Mutations in a nanobody designed against a DUF721 domain-containing protein

The target was a DUF721 domain-containing protein from Latescibacteria bacterium: MLRPLGELIELWASSLGIERKLSEWRACSLWEEVVGEAIARNTAVMGIQGGVLVVRVRSAPWRNELFFMKPEILEKLNHRIGRKVVRDIRFVQ

The starting nanobody, numbered sequentially along its chain, was: DVQLQASGGGSVQAGGSLRLSCVASQNISIFDLLGWYRQVPGSQRERVALIVGDTITYAGSVEGRFTISRDNAKNSIYLQMNNLKPEDSAVYYCRALNNNGYWGQGTQVTVSS

Every structure and effect described here was predicted by a model, and none was verified by experiment.

Mutant 1. After p.Asn98Trp + p.Asn99Thr, the binder showed a large predicted loss in affinity relative to the parent, meaning the best design so far. In CDR3, Asn98 had made a backbone hydrogen bond to target Trp62, while Asn99 lay against target Arg58. The mutant could not be placed reliably, and either mutation might have been responsible.

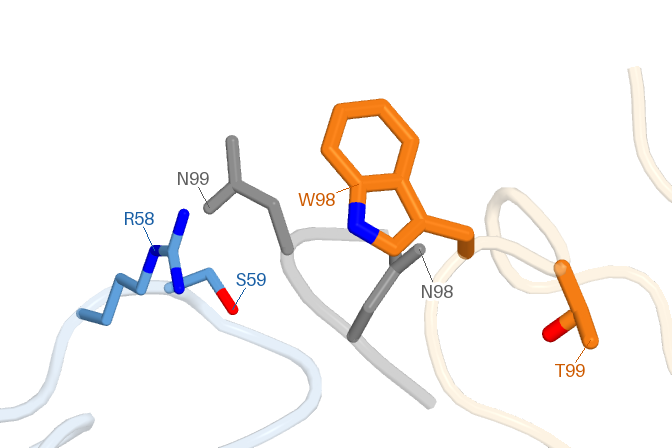
Here p.Asn98Trp + p.Asn99Thr is overlaid on the parent's pose near Arg58 and Ser59, with old side chains gray, new ones orange and target residues blue. These views use one predicted model apiece and draw its polar contacts as dashes; only those that persist from model to model count as bonds in the text.

Mutant 2. Following p.Leu97Ile, the binder was predicted to bind more strongly. Leucine at this CDR3 position had packed against the target's helical Pro61 and Trp62; isoleucine kept both and also reached Glu65. Branching nearer the backbone probably gave a snugger hydrophobic fit. This became the parent.

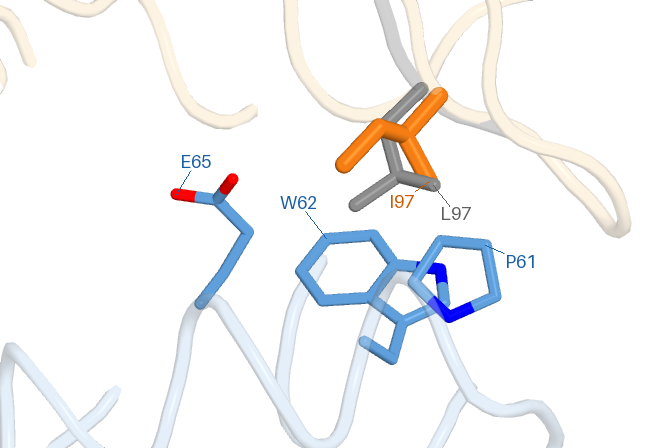
The p.Leu97Ile site is shown with target Pro61, Trp62 and Glu65.

Mutant 3. The p.Val52Trp variant's engagement with the target likely faded sharply. Val52, in CDR2, had rested on target Ile39, but tryptophan left no dependable pose. The indole ring was presumably too large for the space beside that helix.

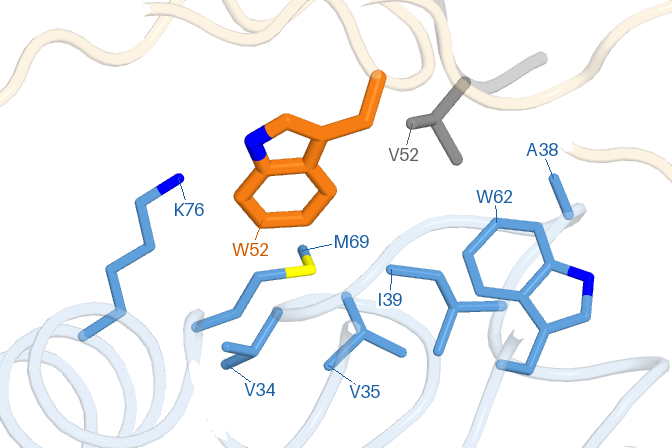
The p.Val52Trp site is shown with target residues including Ala38, Ile39 and Trp62.

Mutant 4. The model suggested that p.Leu50Thr left affinity about where it was. Both side chains at this CDR2 position only grazed target Glu65 and Met69. In CDR1, Phe31 gained packing on target Glu37, Ala38 and Arg41 while Asp32 lost its contacts, perhaps an even trade. The parent stayed.

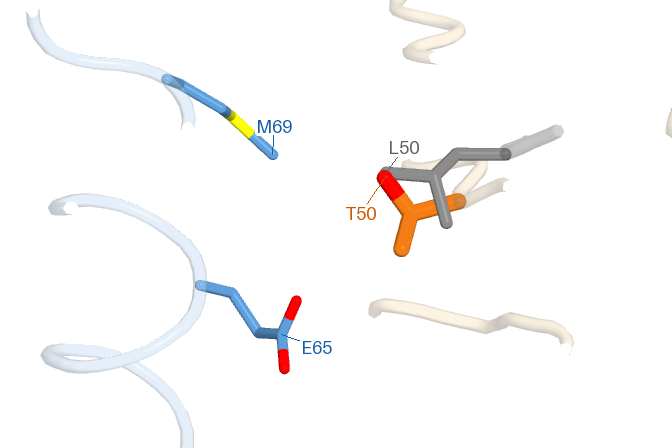
The p.Leu50Thr site is shown with target Glu65 and Met69.

Mutant 5. With p.Val52Tyr + p.Asn98Ala, predicted recognition of the target deteriorated badly. The binder's Tyr52 kept target Ile39 and added Met69, and Ala98 preserved the backbone bond to target Trp62. These contacts did not explain the loss, and the two mutations could not be separated.

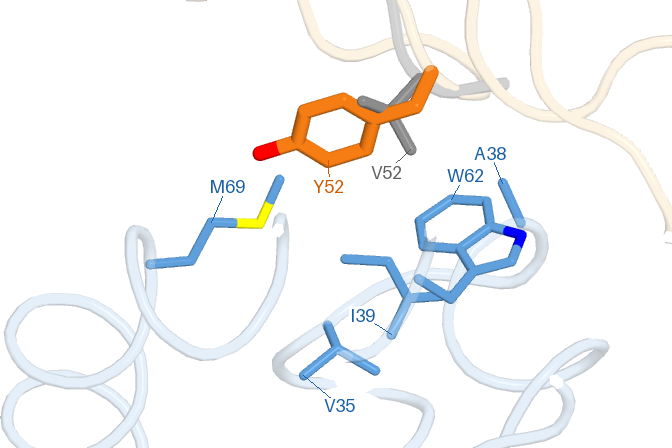
The p.Val52Tyr mutation is shown with target residues including Ile39, Trp62 and Met69.

Mutant 6. After p.Asp32Leu, computed affinity fell far below the parent's. Asp32, in CDR1, had formed a salt bridge with target Arg41, a hydrogen bond with Asn42 and packing with Trp62. With leucine the pose became uncertain, perhaps because it gave up the polar contacts and offered nothing in return.

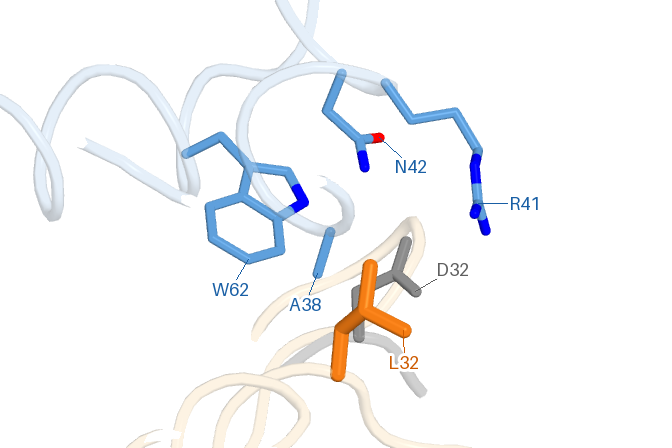
The p.Asp32Leu site is shown with target Ala38, Arg41, Asn42 and Trp62.

Mutant 7. Following p.Asn99Tyr, modelled binding was much weaker. The parent's Asn99 had hydrogen-bonded to target Arg58 and, through a backbone bond, to Ser59; tyrosine held no lasting contact. The binder shifted, gaining packing through Phe31 and Arg47 but losing Asp32's contacts. A small polar residue seemed better suited here.

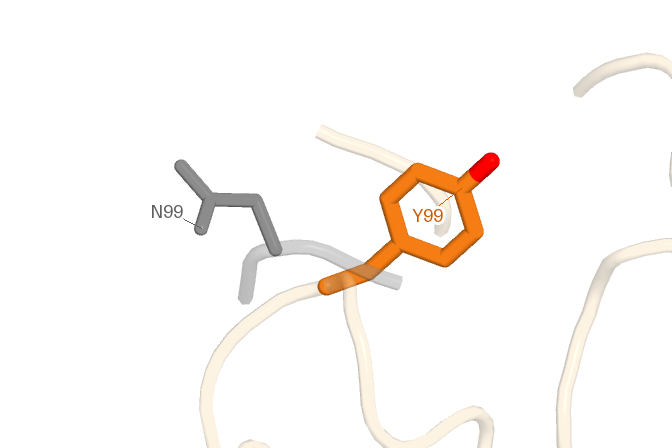
The p.Asn99Tyr site is shown with the parent overlaid on the new pose and no target residue near enough to draw.

Mutant 8. The p.Leu33Met + p.Leu50Gln variant's engagement likely weakened greatly. In CDR1, Met33 packed on target Trp62 and Glu65 just as leucine had, and in CDR2, Gln50 turned a glancing contact into a hydrogen bond with Glu65. Nothing in those contacts accounted for the drop or singled out either mutation.

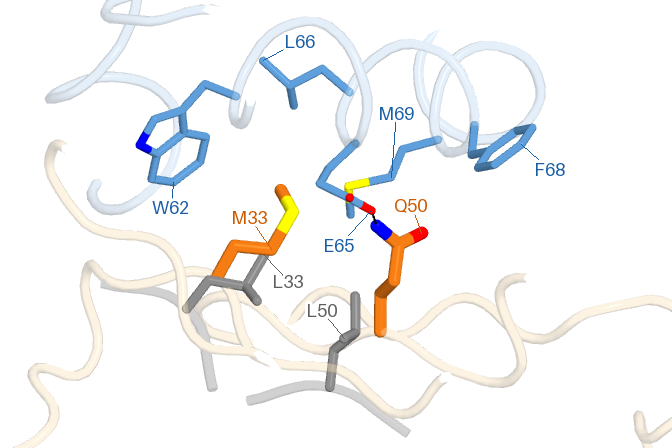
The p.Leu33Met + p.Leu50Gln sites are shown with target residues including Trp62, Glu65 and Met69.

Mutant 9. The model suggested that p.Ile97Ala left affinity far lower than before. The binder's isoleucine had covered target Pro61, Trp62 and Glu65, and alanine gave no trustworthy pose. A lone methyl group probably could not fill that space.

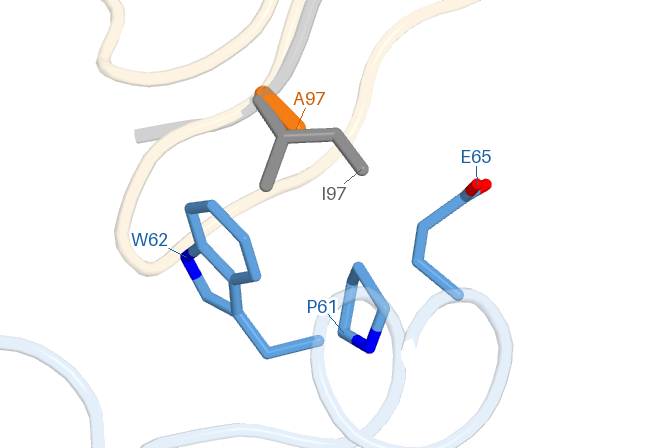
The p.Ile97Ala mutant is overlaid on the parent's pose beside target Pro61, Trp62 and Glu65.

Mutant 10. With p.Gly101Tyr, predicted recognition deteriorated severely. Gly101, in CDR3, had only brushed target Pro61, and the mutant found no convincing placement. Tyrosine may have crowded the proline, or the loop may have needed glycine's backbone freedom.

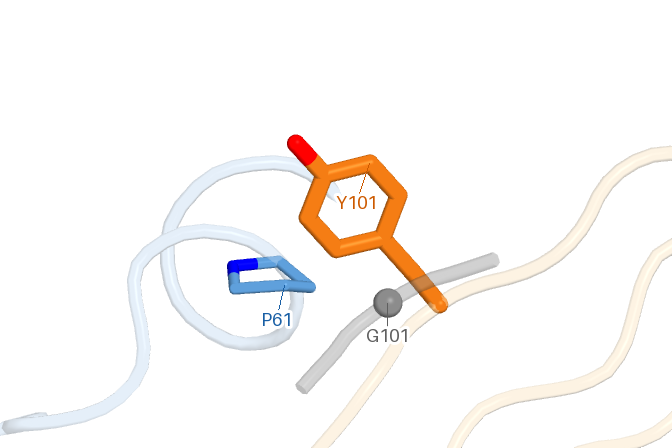
The p.Gly101Tyr site is shown with target Pro61.

Mutant 11. After p.Asp32Tyr + p.Val52Ala, the binder showed a predicted gain in affinity. Its Tyr32 gave up aspartate's bonds to target Arg41 and Asn42 and merely skimmed Trp62, while Ala52 packed on both Ile39 and Trp62. The pose shifted: binder Phe31 met target Glu37 and Arg41, framework Tyr37 packed on Glu65, and Asn99 lost its bond to Ser59. The binder may have seated more closely, though neither mutation could be credited alone. Both passed into the new parent.

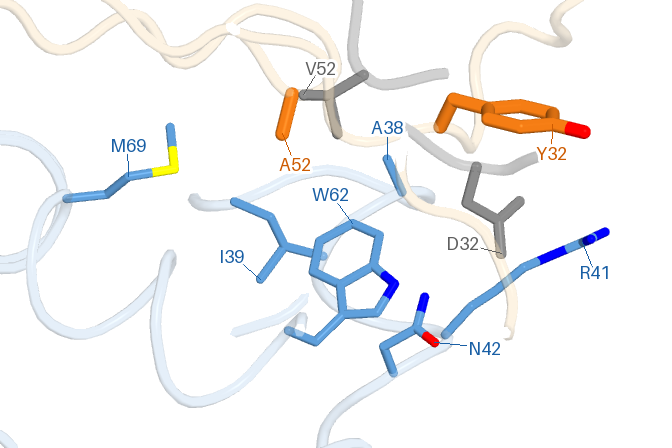
The p.Asp32Tyr + p.Val52Ala sites are shown with target residues including Ile39, Arg41, Asn42 and Trp62.

Mutant 12. Following p.Ile97Val, the binder was expected to bind far more weakly. Valine kept target Trp62 but lost Pro61 and Glu65, and the binder's Tyr37 stopped packing on Glu65. Branching alone was apparently insufficient without isoleucine's extra carbon.

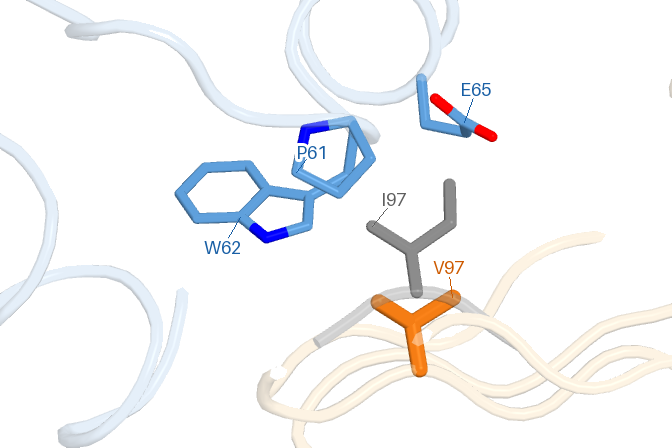
The p.Ile97Val site is shown with target Pro61, Trp62 and Glu65.

Mutant 13. The p.Ile56Lys variant's engagement likely fell steeply. Both residues at this CDR2 position scarcely reached target Met69 and Glu72, so the new charge made no salt bridge. Binder Tyr32 gained contacts with target Ala38, Ile39 and Asn42, while Phe31 and Tyr37 lost packing. The cost may therefore have been indirect.

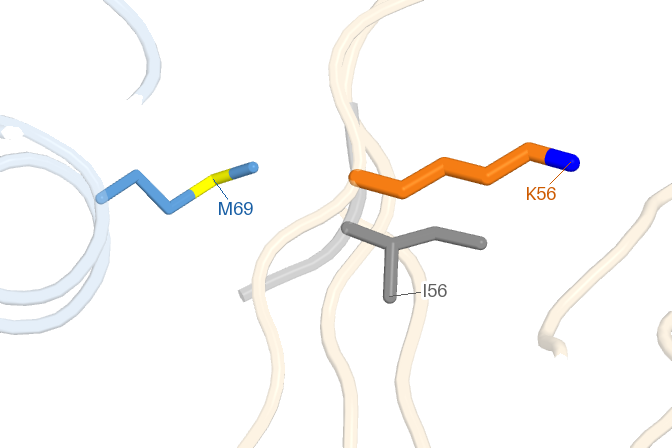
The p.Ile56Lys site is shown with target Met69.

Mutant 14. The model suggested that p.Tyr32Ala lowered affinity drastically. The binder's tyrosine had made only faint contact with target Trp62, yet alanine left the pose unresolved. So light a contact did not explain this; perhaps the ring helped shape CDR1.

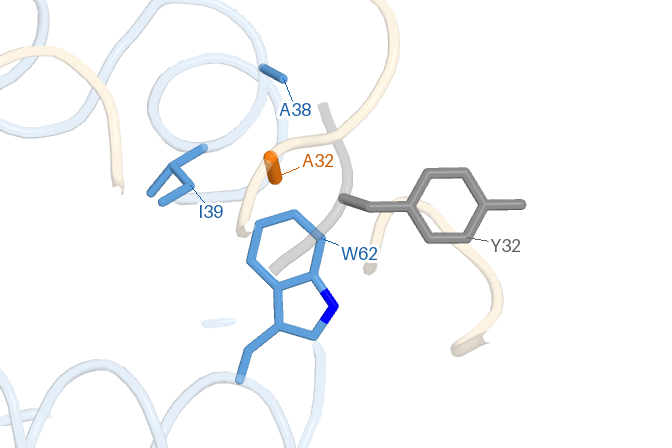
The p.Tyr32Ala site is shown with target Ala38, Ile39 and Trp62.

Mutant 15. With p.Leu33Asn, predicted recognition deteriorated sharply. The binder's Leu33 had packed against target Trp62 and Glu65, and asparagine yielded no reliable complex. A polar amide was probably a poor substitute for leucine against the tryptophan ring.

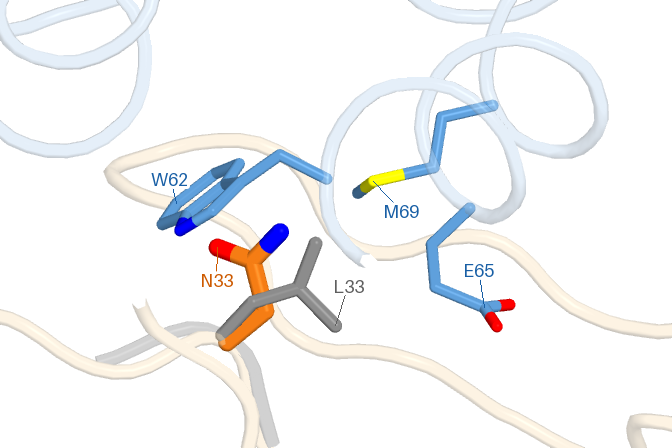
The p.Leu33Asn mutant is overlaid on the parent's pose beside target Trp62, Glu65 and Met69.

Mutant 16. After p.Leu50Tyr, the binder showed a large computed loss in affinity. In this parent, Leu50 packed on target Glu65, Phe68 and Met69; with tyrosine no pose was credible. Since the smaller threonine had been tolerated in an earlier parent, crowding was a plausible cause.

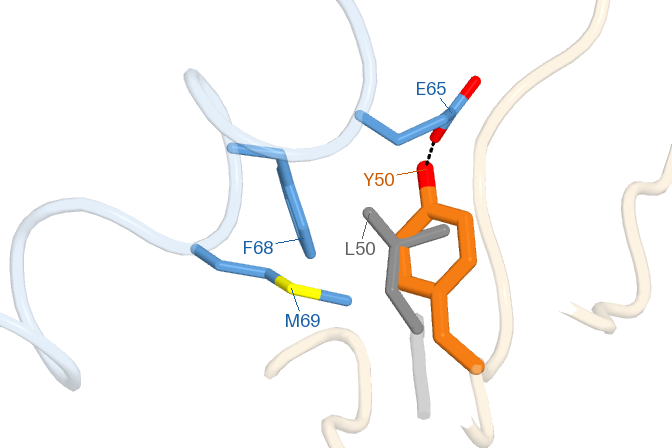
The p.Leu50Tyr site is shown with target Glu65, Phe68 and Met69.

Mutant 17. Following p.Asn98Thr, modelled binding was far weaker. The binder's Asn98 had made a backbone hydrogen bond to target Trp62, and the mutant could not be positioned with confidence. Asparagine adopts turn conformations that threonine resists, so it may have been holding CDR3 in shape.

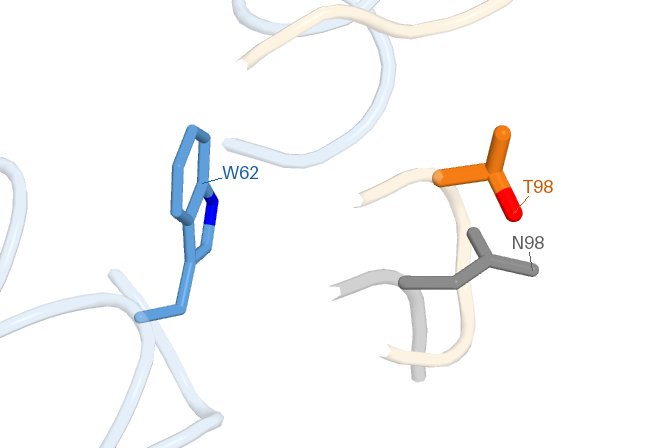
The p.Asn98Thr site is shown with target Trp62.

Mutant 18. The p.Thr55Met variant's engagement likely intensified. Thr55, in CDR2, had packed on target Ile39 and Met69 and hydrogen-bonded to Lys76. Methionine gave up that bond but packed on all three, plus Val35, Glu72 and Ile73. Its long, flexible side chain probably filled a largely hydrophobic patch between helices. The mutation was kept.

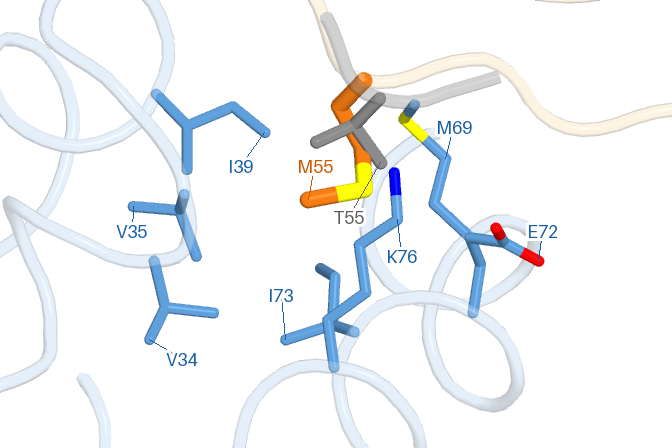
The p.Thr55Met site is shown with target residues including Val35, Ile39, Met69, Glu72, Ile73 and Lys76.

The best design carried p.Asp32Tyr + p.Val52Ala + p.Thr55Met + p.Leu97Ile, had a confidently modelled interface, and was predicted to bind far better than the start: DVQLQASGGGSVQAGGSLRLSCVASQNISIFYLLGWYRQVPGSQRERVALIAGDMITYAGSVEGRFTISRDNAKNSIYLQMNNLKPEDSAVYYCRAINNNGYWGQGTQVTVSS

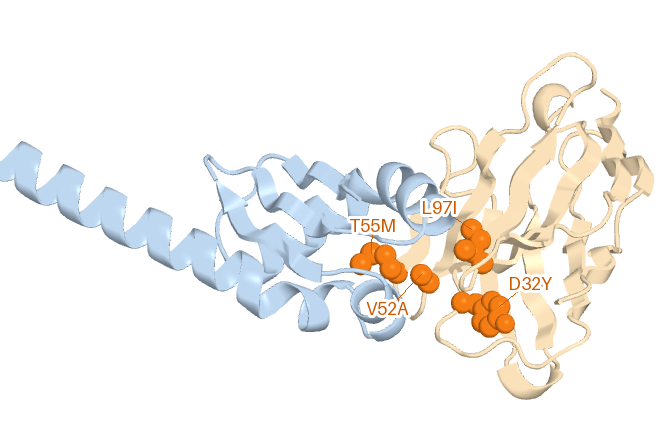
The final complex is shown with the target pale blue, the binder pale orange and side chains that differ from the start as orange spheres.

What did this target want? The predictions favored well-fitted hydrophobic side chains on its helices: binder Ile97 on Pro61 and Trp62, Leu33 on Trp62 and Glu65, Leu50 on Glu65, Phe68 and Met69, and the long Met55 between Val35 and Ile73. A small Ala52 against target Ile39 and Trp62 was favored together with Tyr32, in a pose that laid binder Phe31 across target Glu37, Ala38 and Arg41.

The polar centre was target Glu65, held by salt bridges from binder Arg47 and Arg95 and a hydrogen bond from Tyr37, although those three were never mutated. Binder Asn98 supplied the backbone bond to target Trp62.

In the binder, the predictions argued against aromatic rings at positions 50, 52, 99 and 101, shorter side chains at 97, asparagine at 33, lysine at 56, leucine or alanine at 32, and replacing Asn98. They favored a close fit at each position over simply adding bulk or hydrogen bonds.